The target is a tetratricopeptide repeat protein from Umezakia ovalisporum.

Target sequence: RLNPNDADIYHNRGIARGGLGDHKGAIADYTQAIKLNPNDADIYRVRGLARGSLEDYEGAIADYTQAIKINPNDADIYHNRGIARGSLEDHKGAIADFNQAIRLNPNDADIYHNRGIARGSLEDHKGAIADFNQAIRLNPNDADIYHNRGIARGSLED

Starting binder sequence: EKFSKKEVKEVKKAIRSILKKAKDPEIKAILVMFLLFLDHAKTRRALKVIIEGYEEFLSKLEENN

Modelled complex:
């Protein structure tokens, strides 16, 4: 009679709760879904997102790491872990993750944009500008990328 | 209250995932109804009400497992 199993119910309710801004309720549901289905990379991915929304970046990184262990070929998960690592000021770790995300999806402007930001934080302004140029090539109408390139250019001329 | 387009996309994806597995015609009909409501919602408030309804539906489904 009930076709969706408990893991599917918890997974879906967590996504609904996350969409409503209830990140704590979402995490509780994802945790129950993981208990019932521990080998679904997507559940770890979305729990990591909810944890990041609560600024639990260490918990987010742990969840993304488990998602990568299950599914090592998903560019989005590497991208998300890189963002969380950057939020903890682990810019070298972030760049390593963005490198993997780019290898798996070389046409995503957001990944180049974020790697450029991380490179700028390490004072690699030439590397940052190269990444912002690639992000602009892929998405020429995003004002934030031009703004960040201007900052990197100014830093070089000092 | 705001919903990003990405959050609505995640909810639709989640509903479609359950729909693929559903065998009970009543559950399938309810899942299709939520997809149709999300496709035709014109305001952020309507989206919120629909997603709250889906959360409540899943809560009741969980109680009956």

All structures and binding changes described here are a model's predictions, not measurements.

Round 1 introduces F3I+D24N, and the predicted consequence is stronger binding. Both positions lie in binder loops. Ile3 rests against target Gly19, whereas Phe3 had no lasting contact. Asp24 only grazed target Arg1 and Asn3, but the neutral Asn24 settles against Leu2. Binder Asn65 also gains a hydrogen bond to the backbone of target Pro4. Either mutation could be responsible, and both enter the template, the best design so far.

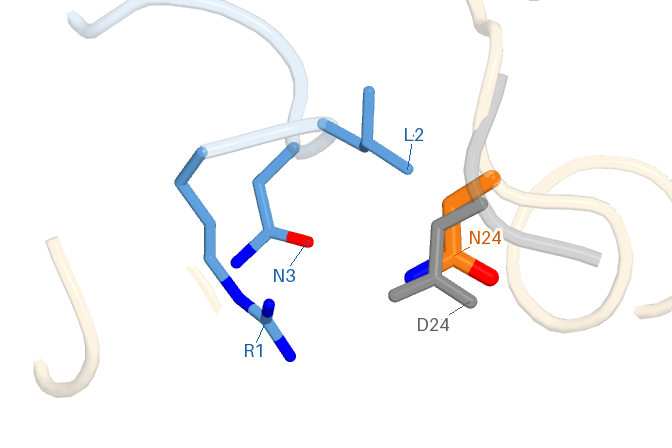
D24N near target Arg1, Leu2 and Asn3, with the old side chain in gray, the new one in orange and target residues in blue. In every panel, a dashed line is a polar contact in that particular model; the text counts only contacts that most of the models share.

Following S59G in round 2, the modelled complex is less stable. Ser59, in binder helix 3, hydrogen bonds to target Arg13, which glycine hardly reaches. The missing hydroxyl is a likely cause, and glycine may also loosen the helix. The template keeps Ser59.

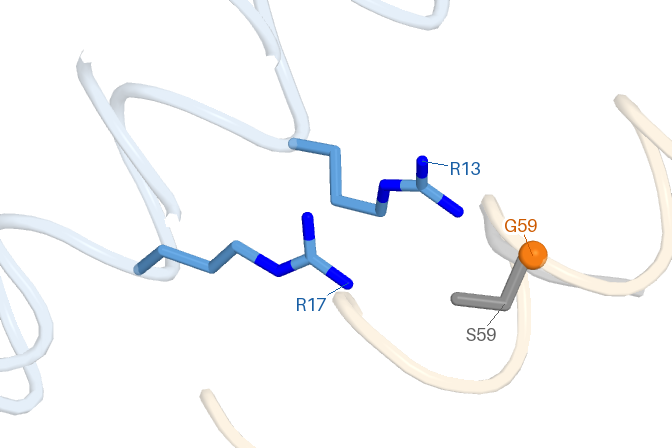
S59G with target Arg13 and Arg17.

The A22T+E52Q variant of round 3 should bind more tightly than the template. In the loop after binder helix 1, Thr22 reaches target Pro4, where Ala22 had no regular partner. In helix 3, Gln52 lies against target Leu20 as Glu52 did, but without a charge beside that nonpolar side chain. Both changes could help, and the pair is carried forward.

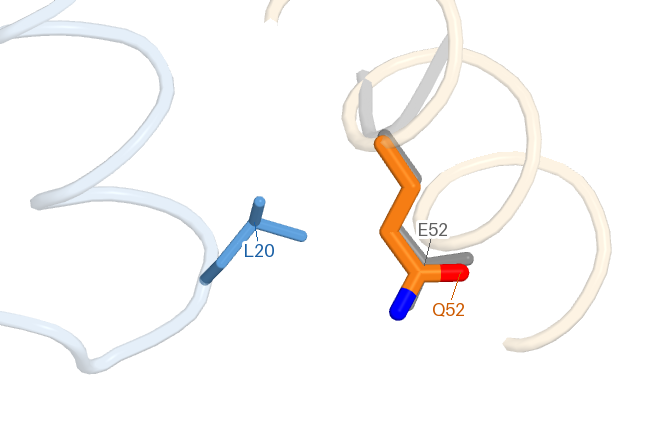
E52Q beside target Leu20.

Round 4 tries S59K, and predicted binding drops. Lysine gives up the hydrogen bond to target Arg13 and only brushes that residue, whose positive charge it shares. Since glycine loses the same bond, the common explanation is probably the loss of the serine hydroxyl. Ser59 stays.

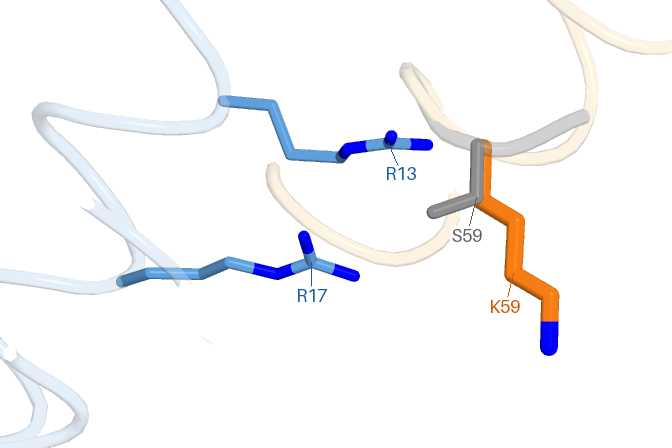
S59K with target Arg13 and Arg17.

In round 5, the expected consequence of V11W+E55S is much weaker binding, and the model cannot place the binder reliably. In the template, Val11 of helix 1 touches target Ile15, while Glu55 of helix 3 lies along target Arg13 and Arg17 and forms a salt bridge with the latter. Tryptophan may be too bulky and serine too short, but their effects cannot be separated. Neither is kept.

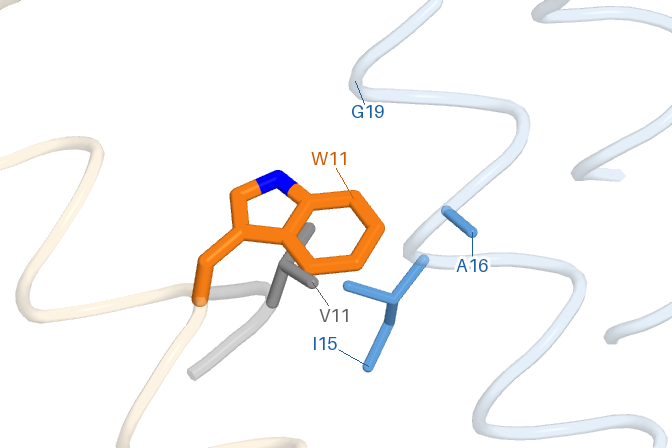
V11W laid onto the template's pose, with target Ile15, Ala16 and Gly19.

Following E7Y in round 6, the complex is predicted to be less stable. Glu7, in binder helix 1, contacts target Gly19, and tyrosine extends this to Gly18. Binder Lys13 gains a salt bridge with target Asp42, but the backbone hydrogen bond between binder Ala14 and target Asn12 disappears. The ring may nudge the helix away from that bond, and Glu7 is retained.

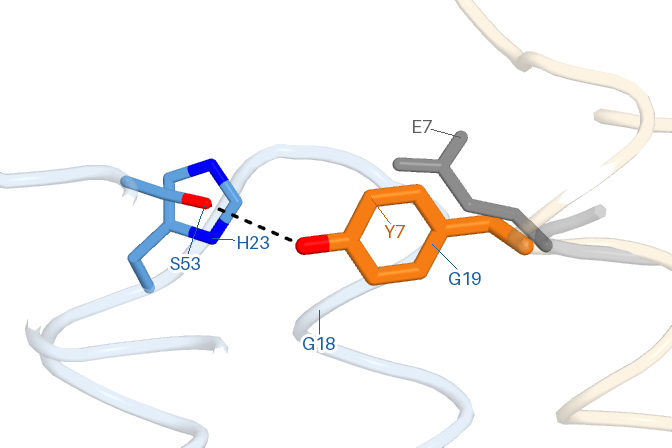
E7Y with target Gly18, Gly19, His23 and Ser53.

The E55K+L58E variant of round 7 should bind far less tightly than the template, and its position on the target is uncertain. Lys55 replaces the binder's salt bridge partner for target Arg17 with a like charge. Glu58 puts a carboxylate where leucine, also in helix 3, lay against target Asn12 and Arg13. Either could be disruptive, and the template is unchanged.

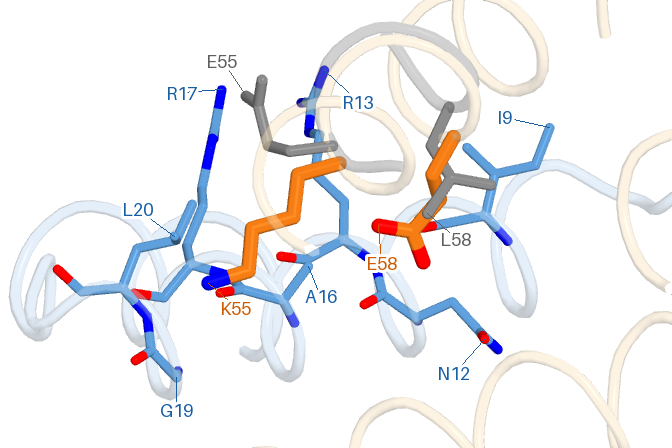
E55K+L58E laid onto the template's pose, with target Ile9, Asn12, Arg13, Ala16, Arg17, Gly19 and Leu20.

Round 8 tests A14L+I27A; modelled binding falls sharply, with no dependable placement of the binder. In the template, Ala14 of helix 1 sits against target Ile15 and close enough to Asn12 for a backbone hydrogen bond, so leucine may not fit. Ile27 of helix 2 covers target Asn3 and Pro4, which alanine would be less able to reach. The pair is discarded.

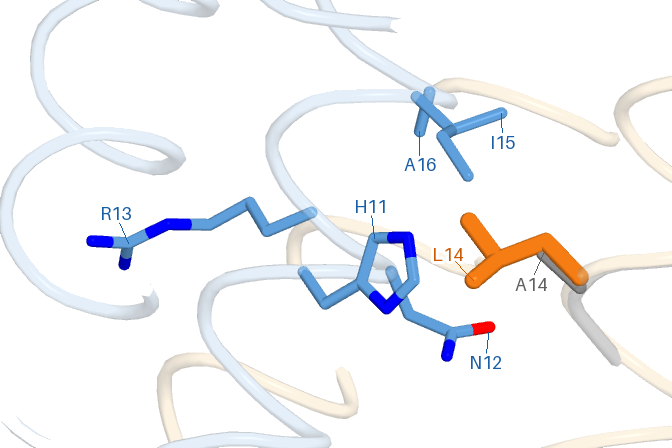
A14L laid onto the template's pose, with target His11, Asn12, Arg13, Ile15 and Ala16.

Round 9 makes I18Y+Q52R, with the predicted consequence that binding is roughly preserved. In binder helix 1, Tyr18 keeps the isoleucine's contacts with target Asp8 and Asn12 but trades Pro4 for Ile9. Arg52 still touches target Leu20. Binder Lys13 and Lys48 gain contacts, while Thr22 and Lys23 lose their hold on target Pro4 and Leu2. Gains and losses may cancel, and the template stands.

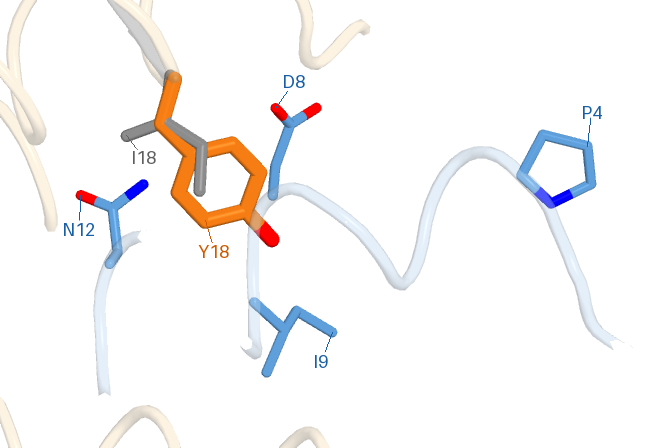
I18Y with target Pro4, Asp8, Ile9 and Asn12.

Following E55I in round 10, the computed complex is more stable. The salt bridge with target Arg17 is gone, but Ile55 still lies along Arg13 and Arg17 and now reaches Ala16 and Leu20. These residues offer a nonpolar patch, including the hydrocarbon stems of the arginines, and covering it appears to be worth more than the charge pair. Binder Thr22 also gains a hydrogen bond to the backbone of target Leu2. Ile55 joins the template.

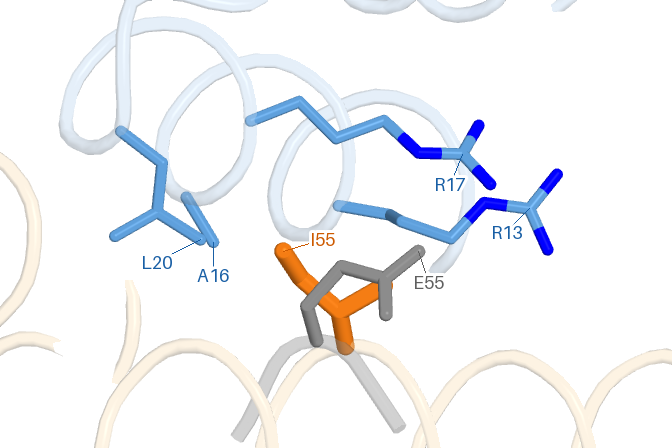
E55I with target Arg13, Ala16, Arg17 and Leu20.

The I51Y+L58F variant of round 11 is expected to bind far less tightly than the template. In helix 3, Tyr51 keeps target Leu20 but exchanges Ala16 for Gly19, and Phe58 adds Ile9 to the leucine's contacts with Asn12 and Arg13. The binder shifts on the target, and its Ala14 loses the hydrogen bond to Asn12. One or both rings are probably too large for the original fit, and neither is adopted.

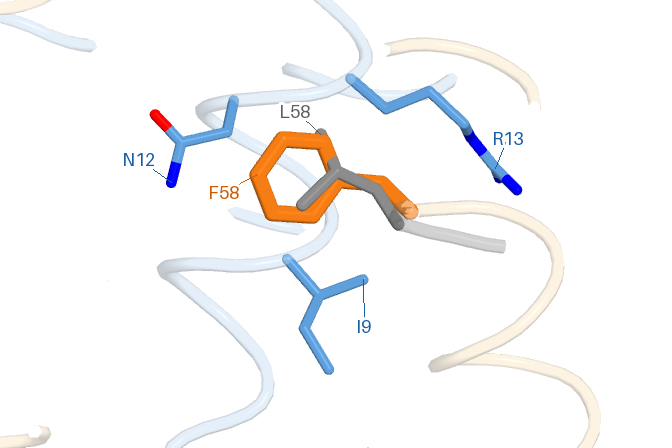
L58F with target Ile9, Asn12 and Arg13.

Round 12 tries E10R+L58Y; predicted binding drops steeply, and no trustworthy binding position emerges. Glu10, in binder helix 1, forms a salt bridge with target Arg45, so arginine here would substitute repulsion for attraction. Tyr58 may also crowd target Asn12 and Arg13. The damage cannot be assigned to either alone, and both are dropped.

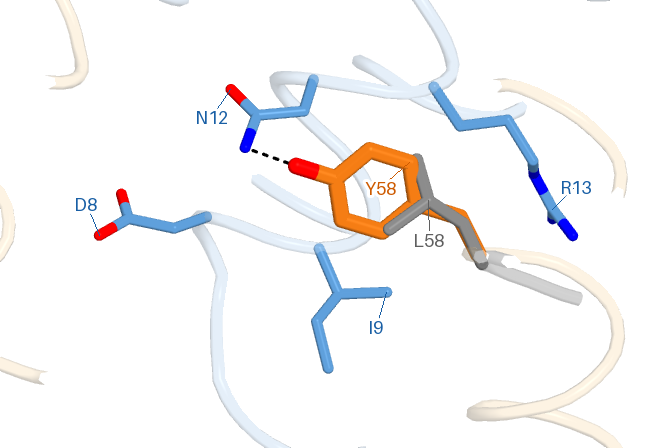
L58Y with target Asp8, Ile9, Asn12 and Arg13.

In round 13, the modelled consequence of L61D is greatly weakened binding. Leu61, late in binder helix 3, rests on target Pro4. Aspartate instead touches Leu2 and hydrogen bonds to its backbone, while binder Thr22 and Lys23 lose their own bonds to Leu2 and Thr22 leaves Pro4. A charged group seems a poor replacement for nonpolar cover of the proline, despite the new bond. Leu61 remains.

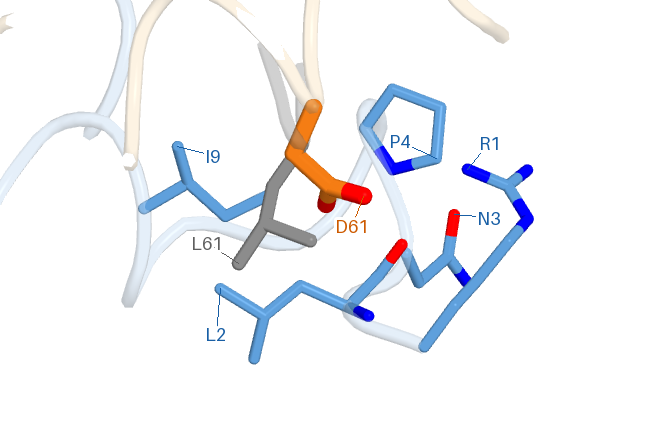
L61D with target Arg1, Leu2, Asn3, Pro4 and Ile9.

Following I3A+I55L in round 14, the predicted complex is much less stable. Binder Ala3 no longer reaches target Gly19. Leu55 keeps only Arg13, giving up the isoleucine's contacts with target Ala16, Arg17 and Leu20. This suggests that branching matters as well as hydrophobicity at position 55, although the shortened residue 3 may share the blame. Both isoleucines stay.

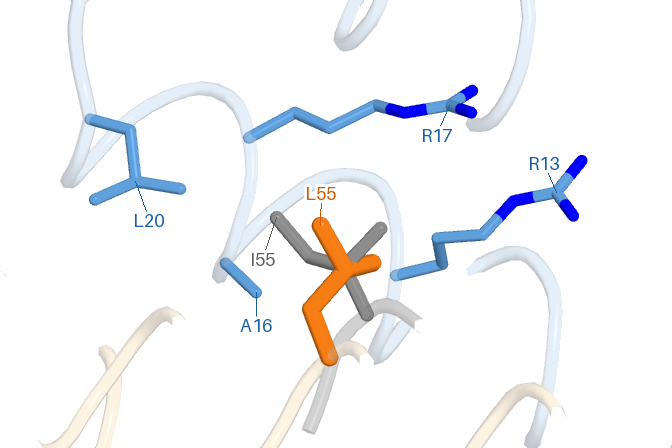
I55L with target Arg13, Ala16, Arg17 and Leu20.

The Y54E+I55L variant of round 15 should bind far less tightly than the template, and the model finds no convincing arrangement for it. Tyr54, in binder helix 3, both leans on target Asn12 and hydrogen bonds to it, a dual role that the shorter, charged glutamate is unlikely to fill. Leu55 may again cover its patch poorly, so the effect of Y54E alone is unknown. The template is retained.

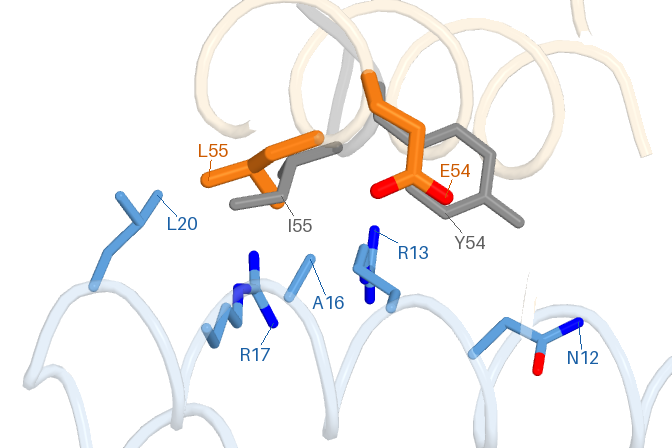
Y54E+I55L with target Asn12, Arg13, Ala16, Arg17 and Leu20.

Round 16 tests I15L, and binding holds about steady according to the model. This helix 1 residue of the binder hydrogen bonds to target Asn12 through its backbone, which leucine does equally well. That probably explains the tolerance, although nearby contacts rearrange somewhat. With no clear gain, Ile15 is kept.

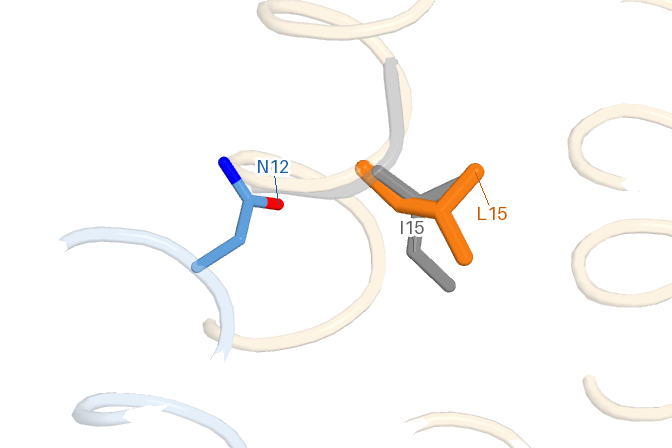
I15L beside target Asn12.

Round 17 introduces P25A+N65D, and the predicted consequence is much weaker binding. Neither proline nor alanine at position 25, in binder helix 2, has a lasting target contact. The binder's terminal Asn65 hydrogen bonds to target Asp6 and the backbone of Pro4, whereas Asp65 loses both bonds and brings a negative charge close to Asp6. This makes N65D the likelier cause, though removing the proline could alter the neighbouring loop, which also loses contacts. Neither is carried forward.

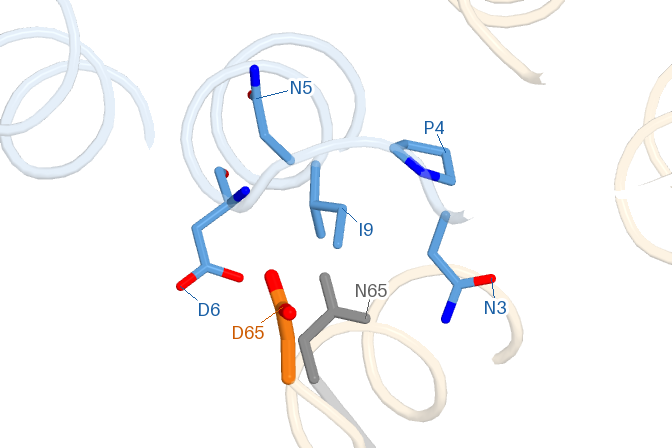
N65D with target Asn3, Pro4, Asn5, Asp6 and Ile9.

Following K21Q+L58D in round 18, the complex is predicted to be far less stable, and the binder's placement is unresolved. At the end of helix 1, Gln21 cannot reproduce the salt bridge between Lys21 and target Asp8. Asp58 puts a short, charged side chain where leucine covered target Asn12 and Arg13. Both losses are plausible contributors, and the pair is rejected.

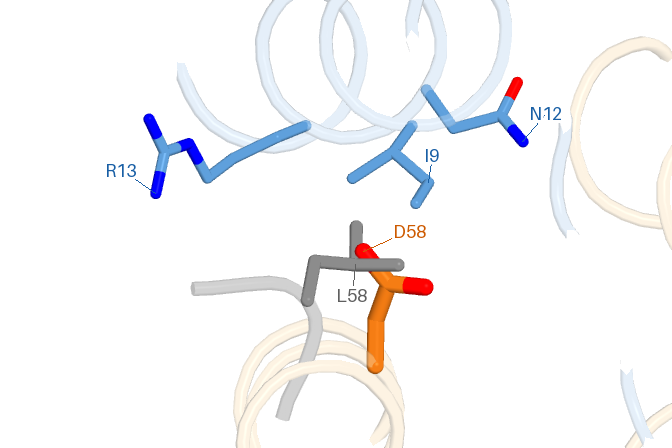
L58D with target Ile9, Asn12 and Arg13.

The best design overall is the round 10 template, carrying F3I+A22T+D24N+E52Q+E55I. It is predicted to bind far better than the starting design, and its interface is modelled with confidence.

Final binder sequence: EKISKKEVKEVKKAIRSILKKTKNPEIKAILVMFLLFLDHAKTRRALKVIIQGYIEFLSKLEENN

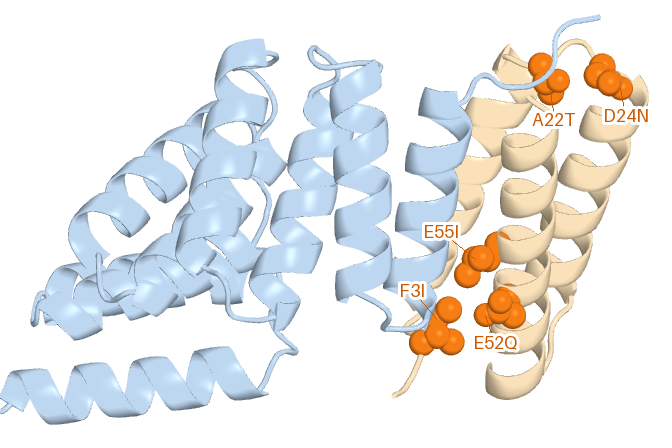
The final complex, with the target in pale blue, the binder in pale orange and side chains that differ from the start as orange spheres.

For this target, the predictions favor close, largely nonpolar packing by binder helices 1 and 3. Isoleucine suits position 55, where it spans target Arg13, Ala16, Arg17 and Leu20, flanked by binder Ile51 and Gln52. Target Asn12 is a hub, held by Tyr54, Leu58, Ile18 and the backbone of Ala14 and Ile15. Leucine is the best-supported choice at 58, since every acidic or aromatic replacement fares much worse, though always alongside another mutation. Toward the target's N terminus, Leu61 covers Pro4, with support from Thr22, Asn24 and Ile27, while at the opposite edge Ile3 meets Gly19.

The favored polar contacts are binder Ser59 with target Arg13 and Asn65 with Asp6, along with the salt bridges from Glu10 to Arg45 and Lys21 to Asp8. Of these, only Ser59 is tested in isolation. The predictions argue against aspartate at 61, glycine or lysine at 59 and tyrosine at 7. Less directly, they discourage extra bulk at 11, 14 and 51, leucine at 55, and charges that match a nearby target residue. Position 15 accepts leucine, and 18 and 52 tolerate tyrosine and arginine together, without predicted benefit.